The target is ribosome hibernation promoting factor from Planctomycetota.

Target sequence: MNSPMKINTIARHVELTQTIEEYVMKKAERLPRYFDRIESIEIIIDKSHHDFEIEVISYIEHGDPIVARSESQDMYACIDQCMDRAVRQLSDHKSRLQDRKHNTGS

Starting nanobody, numbered sequentially along the chain: QVQLVESGGGLVQAGGSLRLSCAASGIILRRALIAWYRQDPGKQRALVARIISPDDSEYDDSVKGRFTISRDNAKNTVHLQMNSLKPEDTAVYYCNAYRGVYGLNYWGQGTQVTVSS

The predicted pose of the binder on its target:
């Protein structure tokens, strides 16, 4: 049984359908698979003129927040691109922590 | 209680430089999203610069290449180095510490930057 991690979605200057909210939630729920010390996730979806802007903020236990950002005229593409970037950032962060732990004695 | 105190503003001629500082107490800046905003009279505050990861920061297009945000974790301070200043950079600059999922959104009192031509 998985404990729910706090995931908060904020919409600015755009109305989110239930389908989009569920899509975002499903994607965000997978982020802990790439780094397990995430305290919470905040997703900010905004629209400026013709572009959607999405930020995925991963608040890290005992570390700096990590922000992924994407822009696109296509909402689903924007979500996918931002989530892929968040995955990459979390995976890289995990690798950097593992490298520092192995290198402490140097 | 959390306090953010900005300093380093003032009057400078175009082409000059200023270094803004924001000292924090009651909050560890490393664990929050840290940003500088500006406010023009009658307008909402607008993002100028923000730290987005341990190794990366983002900037408004109008200040890219001229402004640099940085953080000194040992002193729990954040800075905005403002180079090649222009009259349109004139505004009140605010330090912001944000962690929305925890209901944390703190602002300093602001510091005036005035750039004369």
């Amino acid at each position: 049984m998985n404990s729910p991690m706090k995931i908060n979605t904020i919409a600015r200057h755009v109305e989110l359908t239930q389908t989009i909210e569920e899509y975002v939630m499903k994607k965000a729920e997978r982020l802990p698979r790439y780094f397990d010390r995430i305290e919470s996730i905040e997703i900010i979806i905004d629209k400026s003129h013709h572009d959607f802007e999405i930020e995925v903020i991963s608040y890290i236990e005992h570390g700096d927040p990590i922000v992924a950002r994407s822009e696109s005229q296509d909402m689903y593409a924007c979500i996918d691109q931002c989530m892929d970037r968040a995955v990459r950032q979390l995976s890289d962060h995990k690798s950097r922590l593992q490298d520092r732990k192995h290198n402490t004695g140097s | 209680q959390v306090q953010l105190v900005e300093s380093g503003g003032g009057l400078v001629q175009a082409g000059g430089s200023l270094r803004l500082s924001c000292a924090a107490s009651g909050i560890i800046l490393r664990r929050a999203l840290i940003a500088w905003y500006r406010q023009d009279p009658g307008k909402q505050r607008a993002l100028v610069a923000r730290i987005i990861s341990p190794d990366d920061s983002e900037y408004d297009d109008s200040v890219k290449g001229r402004f640099t945000i940085s953080r000194d974790n040992a002193k729990n301070t954040v800075h905005l180095q403002m180079n090649s200043l222009k009259p349109e950079d004139t505004a009140v600059y605010y330090c912001n510490a944000y962690r929305g999922v925890y209901g944390l959104n703190y602002w300093g009192q602001g510091t005036q930057v005035t750039v004369s031509s």

All structures and binding outcomes here come from computation, not from experiment.

## Variant 1

Q: What does Gly100Leu do in the nanobody's CDR3?

A: It brings a large predicted loss. Gly100 lies just against target Glu42 and Tyr59, whereas the leucine variant cannot be placed reliably. There may be no room for a side chain. The starting design remains the baseline.

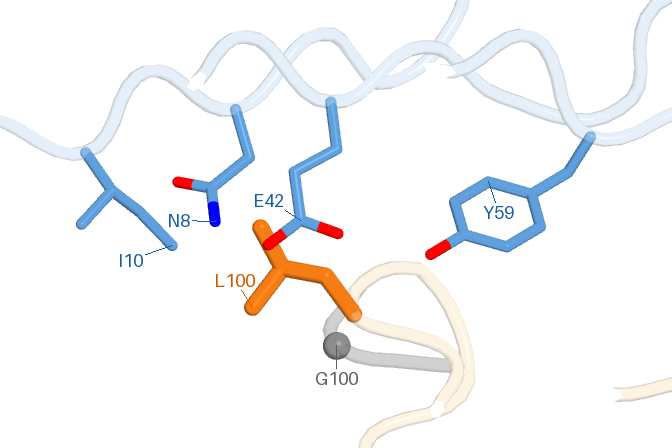
Gly100Leu overlaid on the baseline pose near target Glu42 and Tyr59, with the old side chain gray, the new one orange and target residues blue. Each close-up shows one of several predicted models, with close polar atoms joined by dashes; a bond that most other predictions lack is treated as absent in the text.

## Variant 2

Q: How does Arg50Val in CDR2 fare?

A: It is predicted to bind far more weakly and is dropped. Arg50 forms a salt bridge with target Glu55. Short, neutral valine cannot replace it, which may be why no dependable pose emerges.

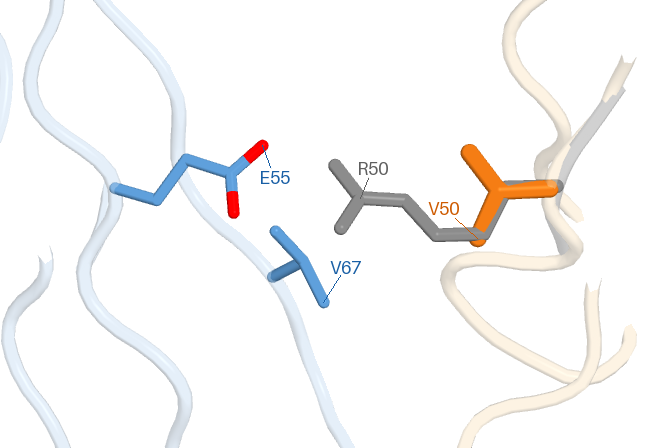
Arg50Val overlaid on the baseline pose, with target Glu55 and Val67.

## Variant 3

Q: What follows from Arg99Gln/Gly100Ile in CDR3?

A: The pair comes out far behind in the prediction and is discarded. Arg99 pairs with target Glu39 and rests against target Tyr59. Glutamine removes the charge and isoleucine may crowd position 100, so either could explain the uncertain pose.

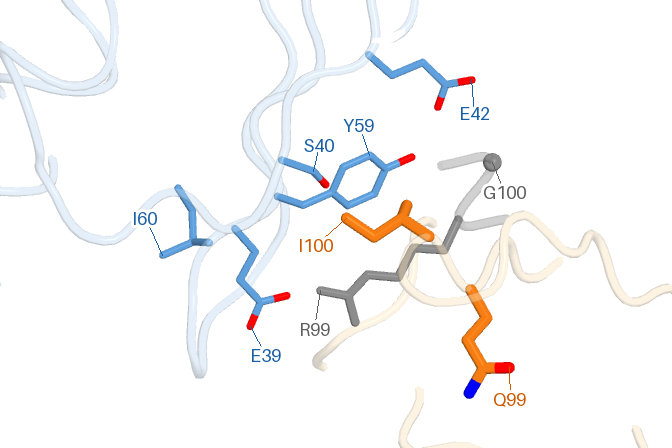
Arg99Gln/Gly100Ile overlaid on the baseline pose, with target Glu39, Glu42 and Tyr59.

## Variant 4

Q: What about Arg30Asn/Glu58Trp, spanning CDR1 and CDR2?

A: This is expected to reduce affinity sharply, so the baseline stands. Arg30 makes a salt bridge with target Asp64, while Glu58 sits near the like-charged target Glu55. With no reliable pose, this variant alone cannot show which mutation is responsible.

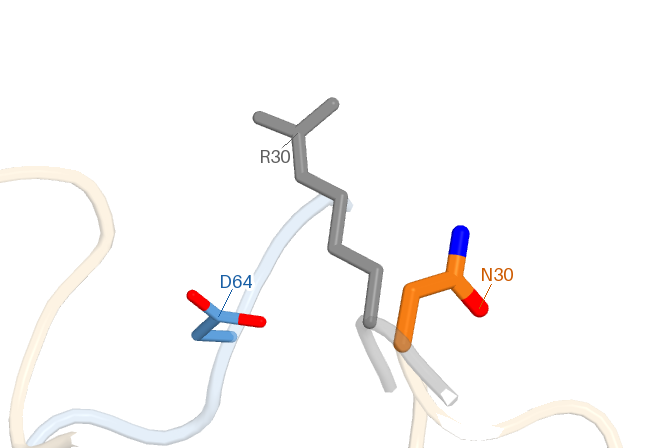
Arg30Asn beside target Asp64.

## Variant 5

Q: And Arg30Asn alone?

A: It gives a predicted gain and becomes the baseline. The salt bridge to target Asp64 gives way to a hydrogen bond between their backbones. Binder Ile51 now contacts that aspartate, although binder Tyr102 loses its hydrogen bond to target Glu39. The shorter side chain may let the loop settle closer. This also implicates Trp58 in the previous loss.

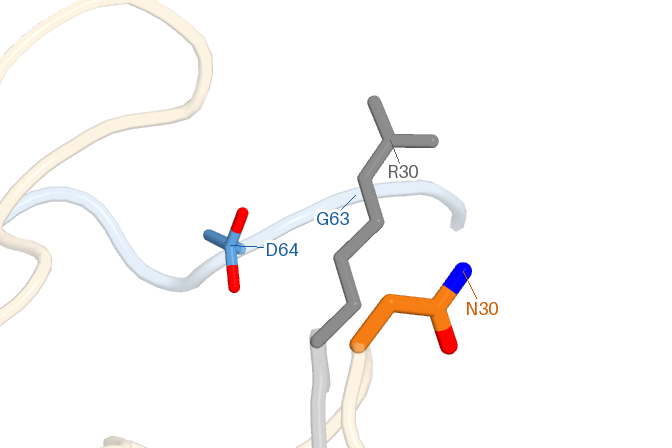
Arg30Asn with target Gly63 and Asp64.

## Variant 6

Q: Does Asp55Gln in CDR2 change anything?

A: The prediction is essentially level, and Asp55 stays. Glutamine still leans on target Arg96 but gives up the salt bridges to target Arg96 and Arg100. Those appear to add little, perhaps because water competes for the charges.

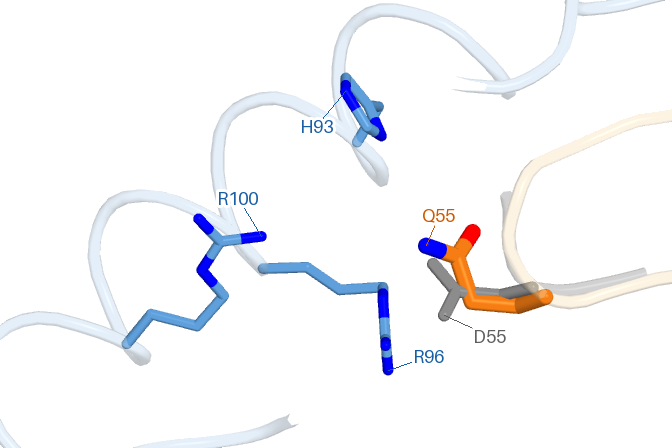
Asp55Gln with target His93, Arg96 and Arg100.

## Variant 7

Q: How does Leu33Ile/Gly100Met, in CDR1 and CDR3, compare?

A: It is far inferior by the score and is set aside. In the baseline, Leu33 touches target Val67, and the Gly100 backbone hydrogen-bonds to target Glu42. The variant has no trustworthy pose. Crowding at 100 would fit the earlier results, but isoleucine's different branching may also matter.

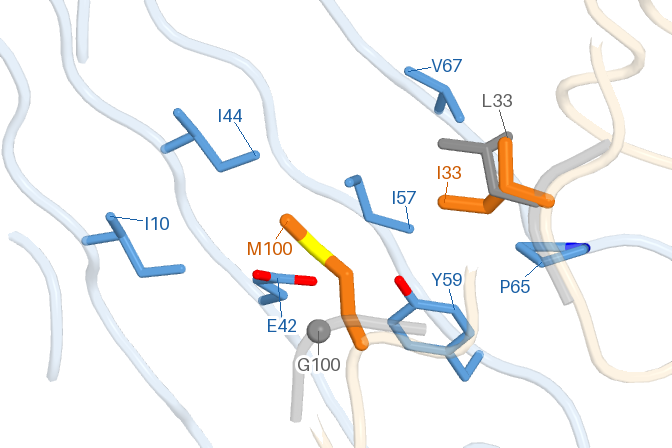
Leu33Ile/Gly100Met overlaid on the baseline pose, with target Glu42, Tyr59 and Val67.

## Variant 8

Q: What happens with Arg50Tyr?

A: A large loss is predicted, so Arg50 stays. Tyrosine offers more reach than valine but no positive charge for target Glu55, and the pose is again unresolved. Both results suggest that the salt bridge matters.

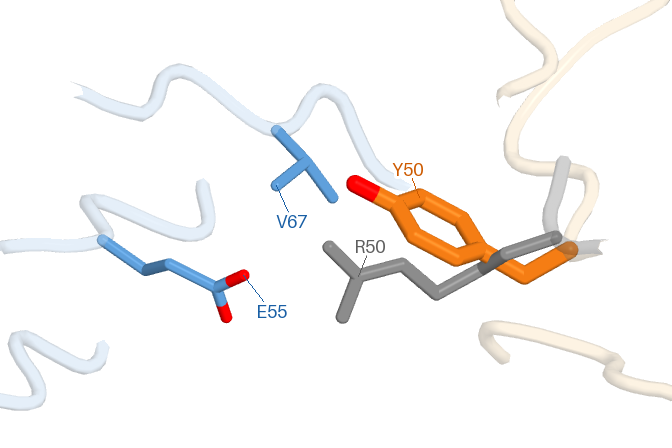
Arg50Tyr overlaid on the baseline pose, with target Glu55 and Val67.

## Variant 9

Q: What is the effect of Arg31Lys/Ala32Phe in CDR1?

A: The pair is predicted to bind more tightly and is carried forward. Lysine keeps arginine's salt bridge to target Glu39 and hydrogen bond to the target Glu61 backbone. Phenylalanine, like alanine, only grazes target Asp64 and Pro65. New contacts, from binder Pro54 to target Gly63 and binder Tyr98 to target Ile44, suggest a slightly shifted fit that cannot be credited to either mutation alone.

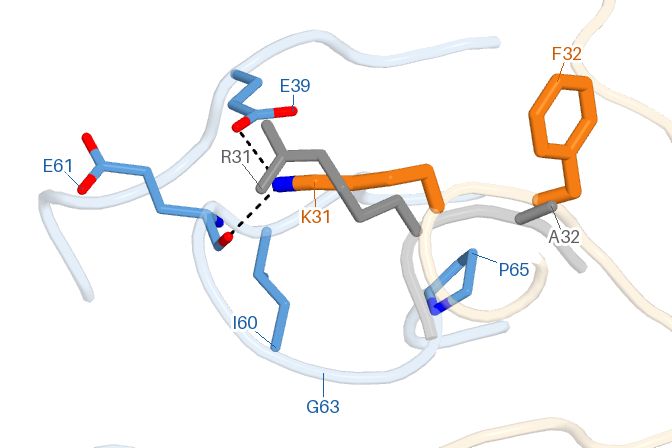
Arg31Lys/Ala32Phe with target Glu39, Glu61 and Pro65.

## Variant 10

Q: Where does Ile34Thr/Val101Thr, in CDR1 and CDR3, land?

A: It comes out ahead in the prediction and becomes the baseline. Thr101 keeps valine's backbone hydrogen bond to target Lys6, adds a hydrogen bond to target Ser40, and trades packing against target Asn8 for target Tyr59. Position 34 goes from no stable contact to brushing target Asp64. Elsewhere, the binder's Gly100 backbone bonds to target Tyr59, and its Glu58 pairs with target Arg69. A valine-like shape with a hydroxyl plausibly suits this polar strand, though neither mutation is tested separately.

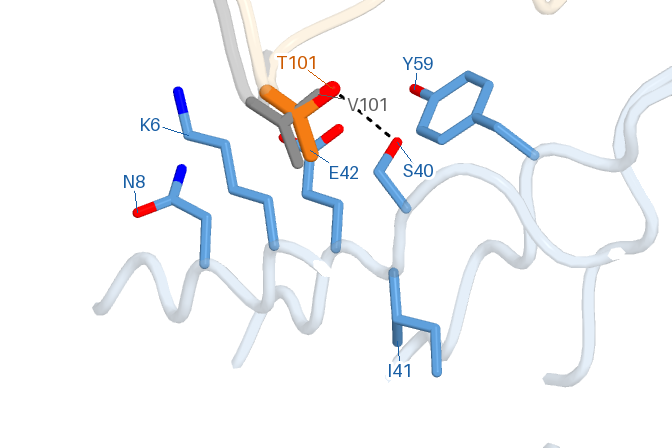
Val101Thr with target Lys6, Asn8, Ser40, Glu42 and Tyr59.

## Variant 11

Q: How does Tyr98Phe in CDR3 perform?

A: It is expected to reduce affinity, so Tyr98 stays. The ring still lies against target Glu42 and Ile44, but the hydrogen bond to Glu42 disappears. Binder Thr101 gains a backbone bond to that glutamate, yet loses its bond to target Ser40, and binder Gly100 and Thr101 both lose contacts with target Tyr59. The tyrosine hydroxyl probably helps position the loop.

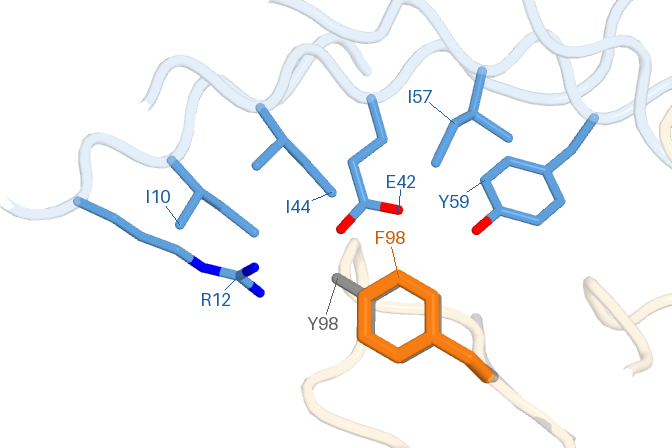
Tyr98Phe with target Glu42, Ile44 and Tyr59.

## Variant 12

Q: What comes of Leu33Pro/Pro54Thr, in CDR1 and CDR2?

A: The result is a steep predicted loss, with no credible pose, and neither mutation is kept. Leu33 contacts target Val67, while Pro54 nestles among target Ile60, Gly63, Asp64, Ile66 and His93. Removing one proline and introducing another could disturb both packing and backbone shape.

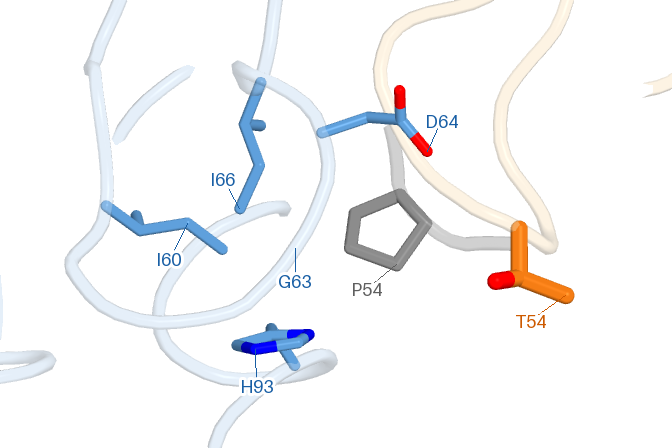
Pro54Thr overlaid on the baseline pose, with target Ile60, Gly63, Asp64, Ile66 and His93.

## Variant 13

Q: What if Asn30Arg restores the original residue?

A: It is inferior by the score, and Asn30 stays. Asparagine now only skims the target's Gly63 to Pro65 loop. Arginine presses against that loop and bonds to the target His62 backbone, but the binder loses its contacts from Lys31 to target Glu61, Ile51 to target Asp64 and Pro54 to target Gly63. The long side chain seems to displace its neighbors.

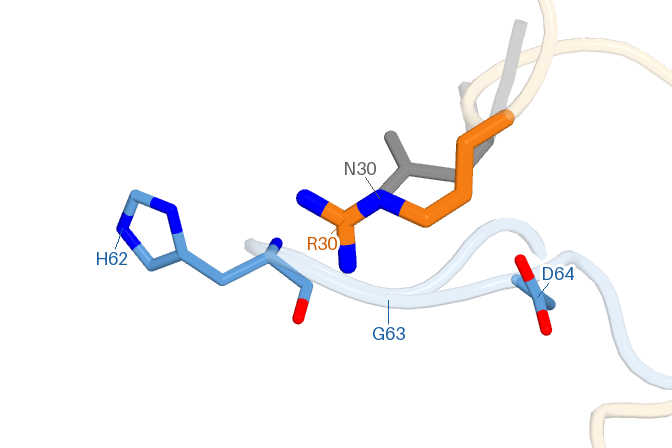
Asn30Arg with target His62, Gly63 and Asp64.

## Variant 14

Q: How does Lys31Tyr/Leu33Val in CDR1 turn out?

A: It is predicted to bind much more weakly and is dropped. Tyrosine cannot reproduce lysine's salt bridge to target Glu39, and valine may fall short of target Val67. The pose is too uncertain to separate these effects.

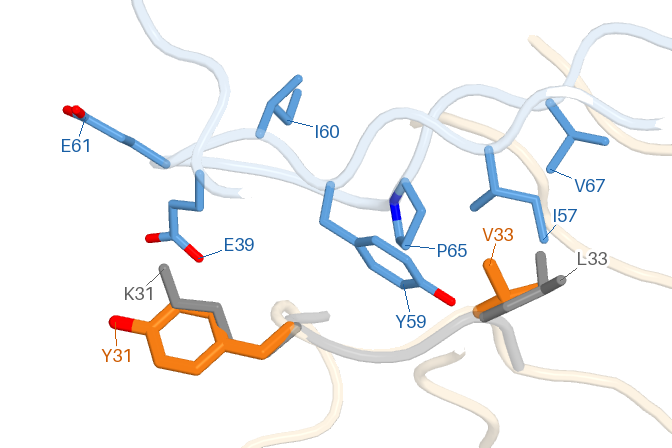
Lys31Tyr/Leu33Val overlaid on the baseline pose, with target Glu39, Glu61 and Val67.

## Variant 15

Q: What does Leu33Glu/Thr101Asn, in CDR1 and CDR3, do?

A: It falls far behind in the prediction, leaving the baseline unchanged. No reliable complex is modelled. Glutamate would put a charge against hydrophobic target Val67, while asparagine lacks the shape with which threonine fits target Ser40, Glu42 and Tyr59. Either could be costly.

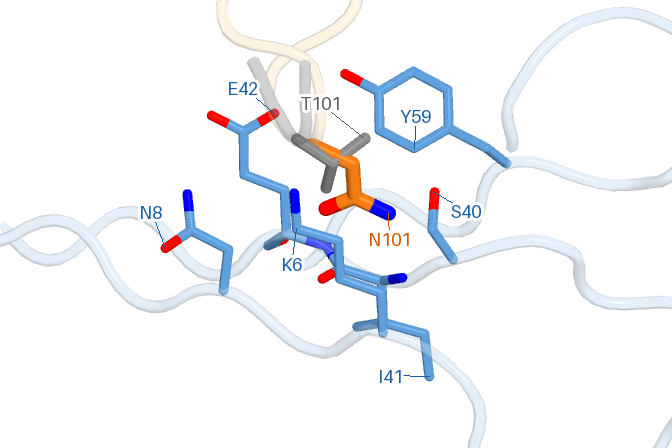
Thr101Asn overlaid on the baseline pose, with target Ser40, Glu42 and Tyr59.

## Variant 16

Q: How does Lys31Thr compare?

A: It gives a predicted loss and is not kept. Short, neutral threonine loses the links to target Glu39 and Glu61, making only glancing contact with target Tyr59, Gly63 and Pro65. Binder Pro54 and Asp55 also lose some packing. Position 31 appears to need reach and charge.

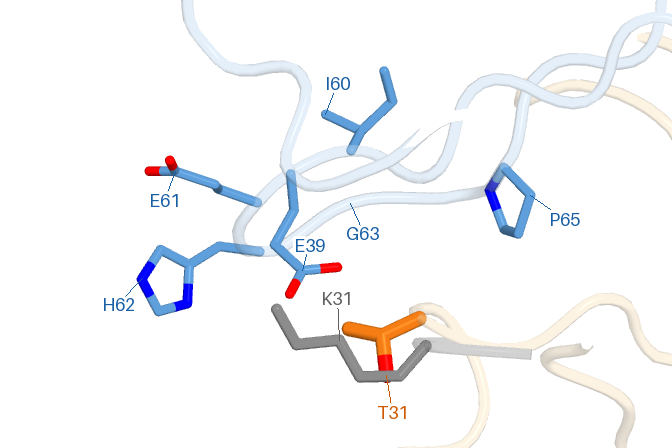
Lys31Thr with target Glu39, Glu61, Gly63 and Pro65.

## Variant 17

Q: What results from Ile52Tyr/Asp55Pro in CDR2?

A: The pair is expected to reduce affinity greatly and is discarded. Tyr52 still touches target Val67 and adds a hydrogen bond to target Arg69, but loses isoleucine's backbone pairing with Val67. Pro55 gives up contact with target Arg96. Binder Ile51 and Pro54 lose packing, although binder Leu33 gains some. Since glutamine is tolerated at 55, a distorted backbone is a likelier cause than the lost charge.

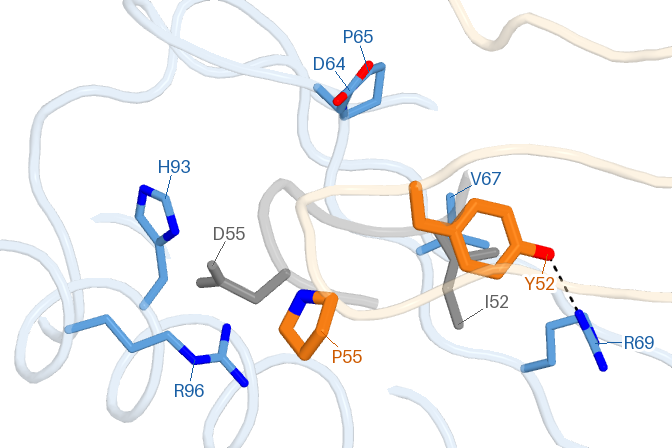
Ile52Tyr/Asp55Pro with target Val67, Arg69 and Arg96.

## Variant 18

Q: What does Lys31Arg do in the current baseline?

A: Weaker binding is predicted, so Lys31 stays. Arginine bonds to target His62 instead of Glu39 and Glu61, and binder Pro54 loses contact with target Gly63. Arginine did hold lysine's partners in an earlier baseline, so the preference probably depends on the surrounding mutations.

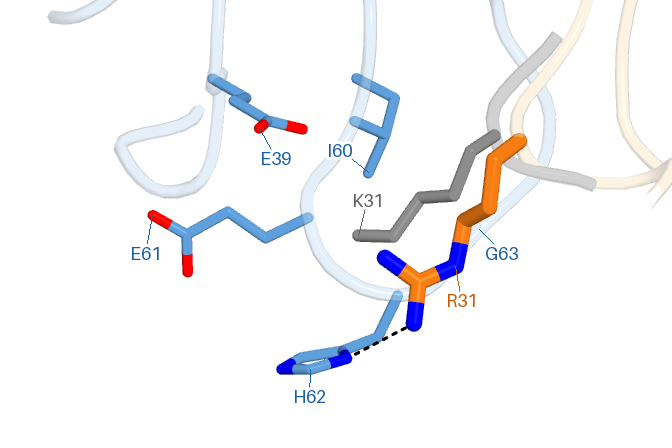
Lys31Arg with target Glu39, Glu61, His62 and Gly63.

## Variant 19

Q: How does Tyr102Asp in CDR3 fare?

A: It is superior by the score and is kept. Tyrosine only brushes target Lys6, and aspartate makes no persistent contact, so the contacts do not explain the gain.

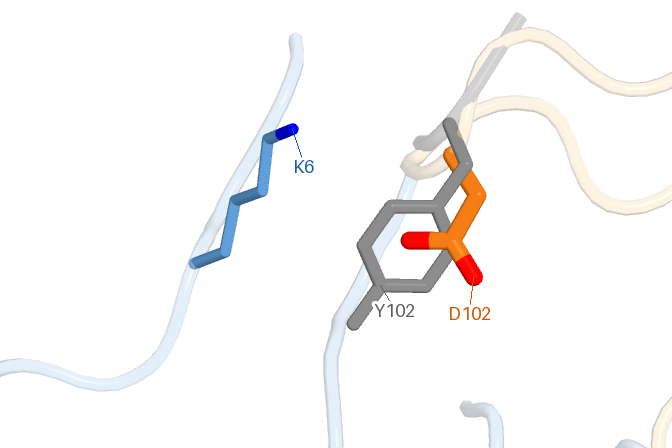
Tyr102Asp near target Lys6.

## The resulting design

The best design carries Arg30Asn/Arg31Lys/Ala32Phe/Ile34Thr/Val101Thr/Tyr102Asp. It is predicted to bind far more tightly than the starting nanobody, with a confidently modelled interface.

Final sequence: QVQLVESGGGLVQAGGSLRLSCAASGIILNKFLTAWYRQDPGKQRALVARIISPDDSEYDDSVKGRFTISRDNAKNTVHLQMNSLKPEDTAVYYCNAYRGTDGLNYWGQGTQVTVSS

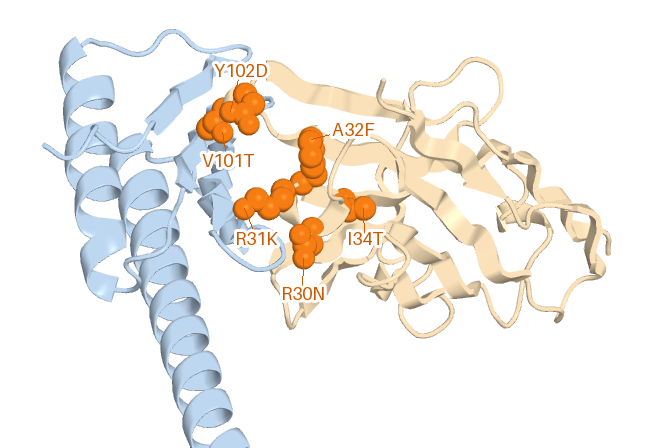
The whole final complex, with the target pale blue, the binder pale orange and side chains that differ from the start as orange spheres.

## What this target wants

The predictions favor positive charges facing the target's acidic strand residues: Arg50 for target Glu55, and Lys31 for target Glu39. Binder Arg99 also pairs with Glu39, and framework Arg71 with target Asp64, though neither is tested alone.

In CDR3, they favor Tyr98 with its hydroxyl on target Glu42, glycine at 100, and a compact residue at 101, where threonine bonds to target Ser40. Aspartate is preferred to tyrosine at 102, for unclear reasons.

Along target residues 60 to 67, the modelled fit uses a short Asn30, backbone pairing by binder Ile52 and Ser53, and nonpolar packing by binder Leu33, Ile52 and Pro54. Those last three are changed only in combinations, so their individual importance is uncertain. The charge at binder position 55 appears optional.

The predictions argue against bulk at binder position 100, neutral residues at 31 or 50, arginine at 30, tryptophan at 58, and mutations that disrupt CDR2's backbone pairing with target Val67.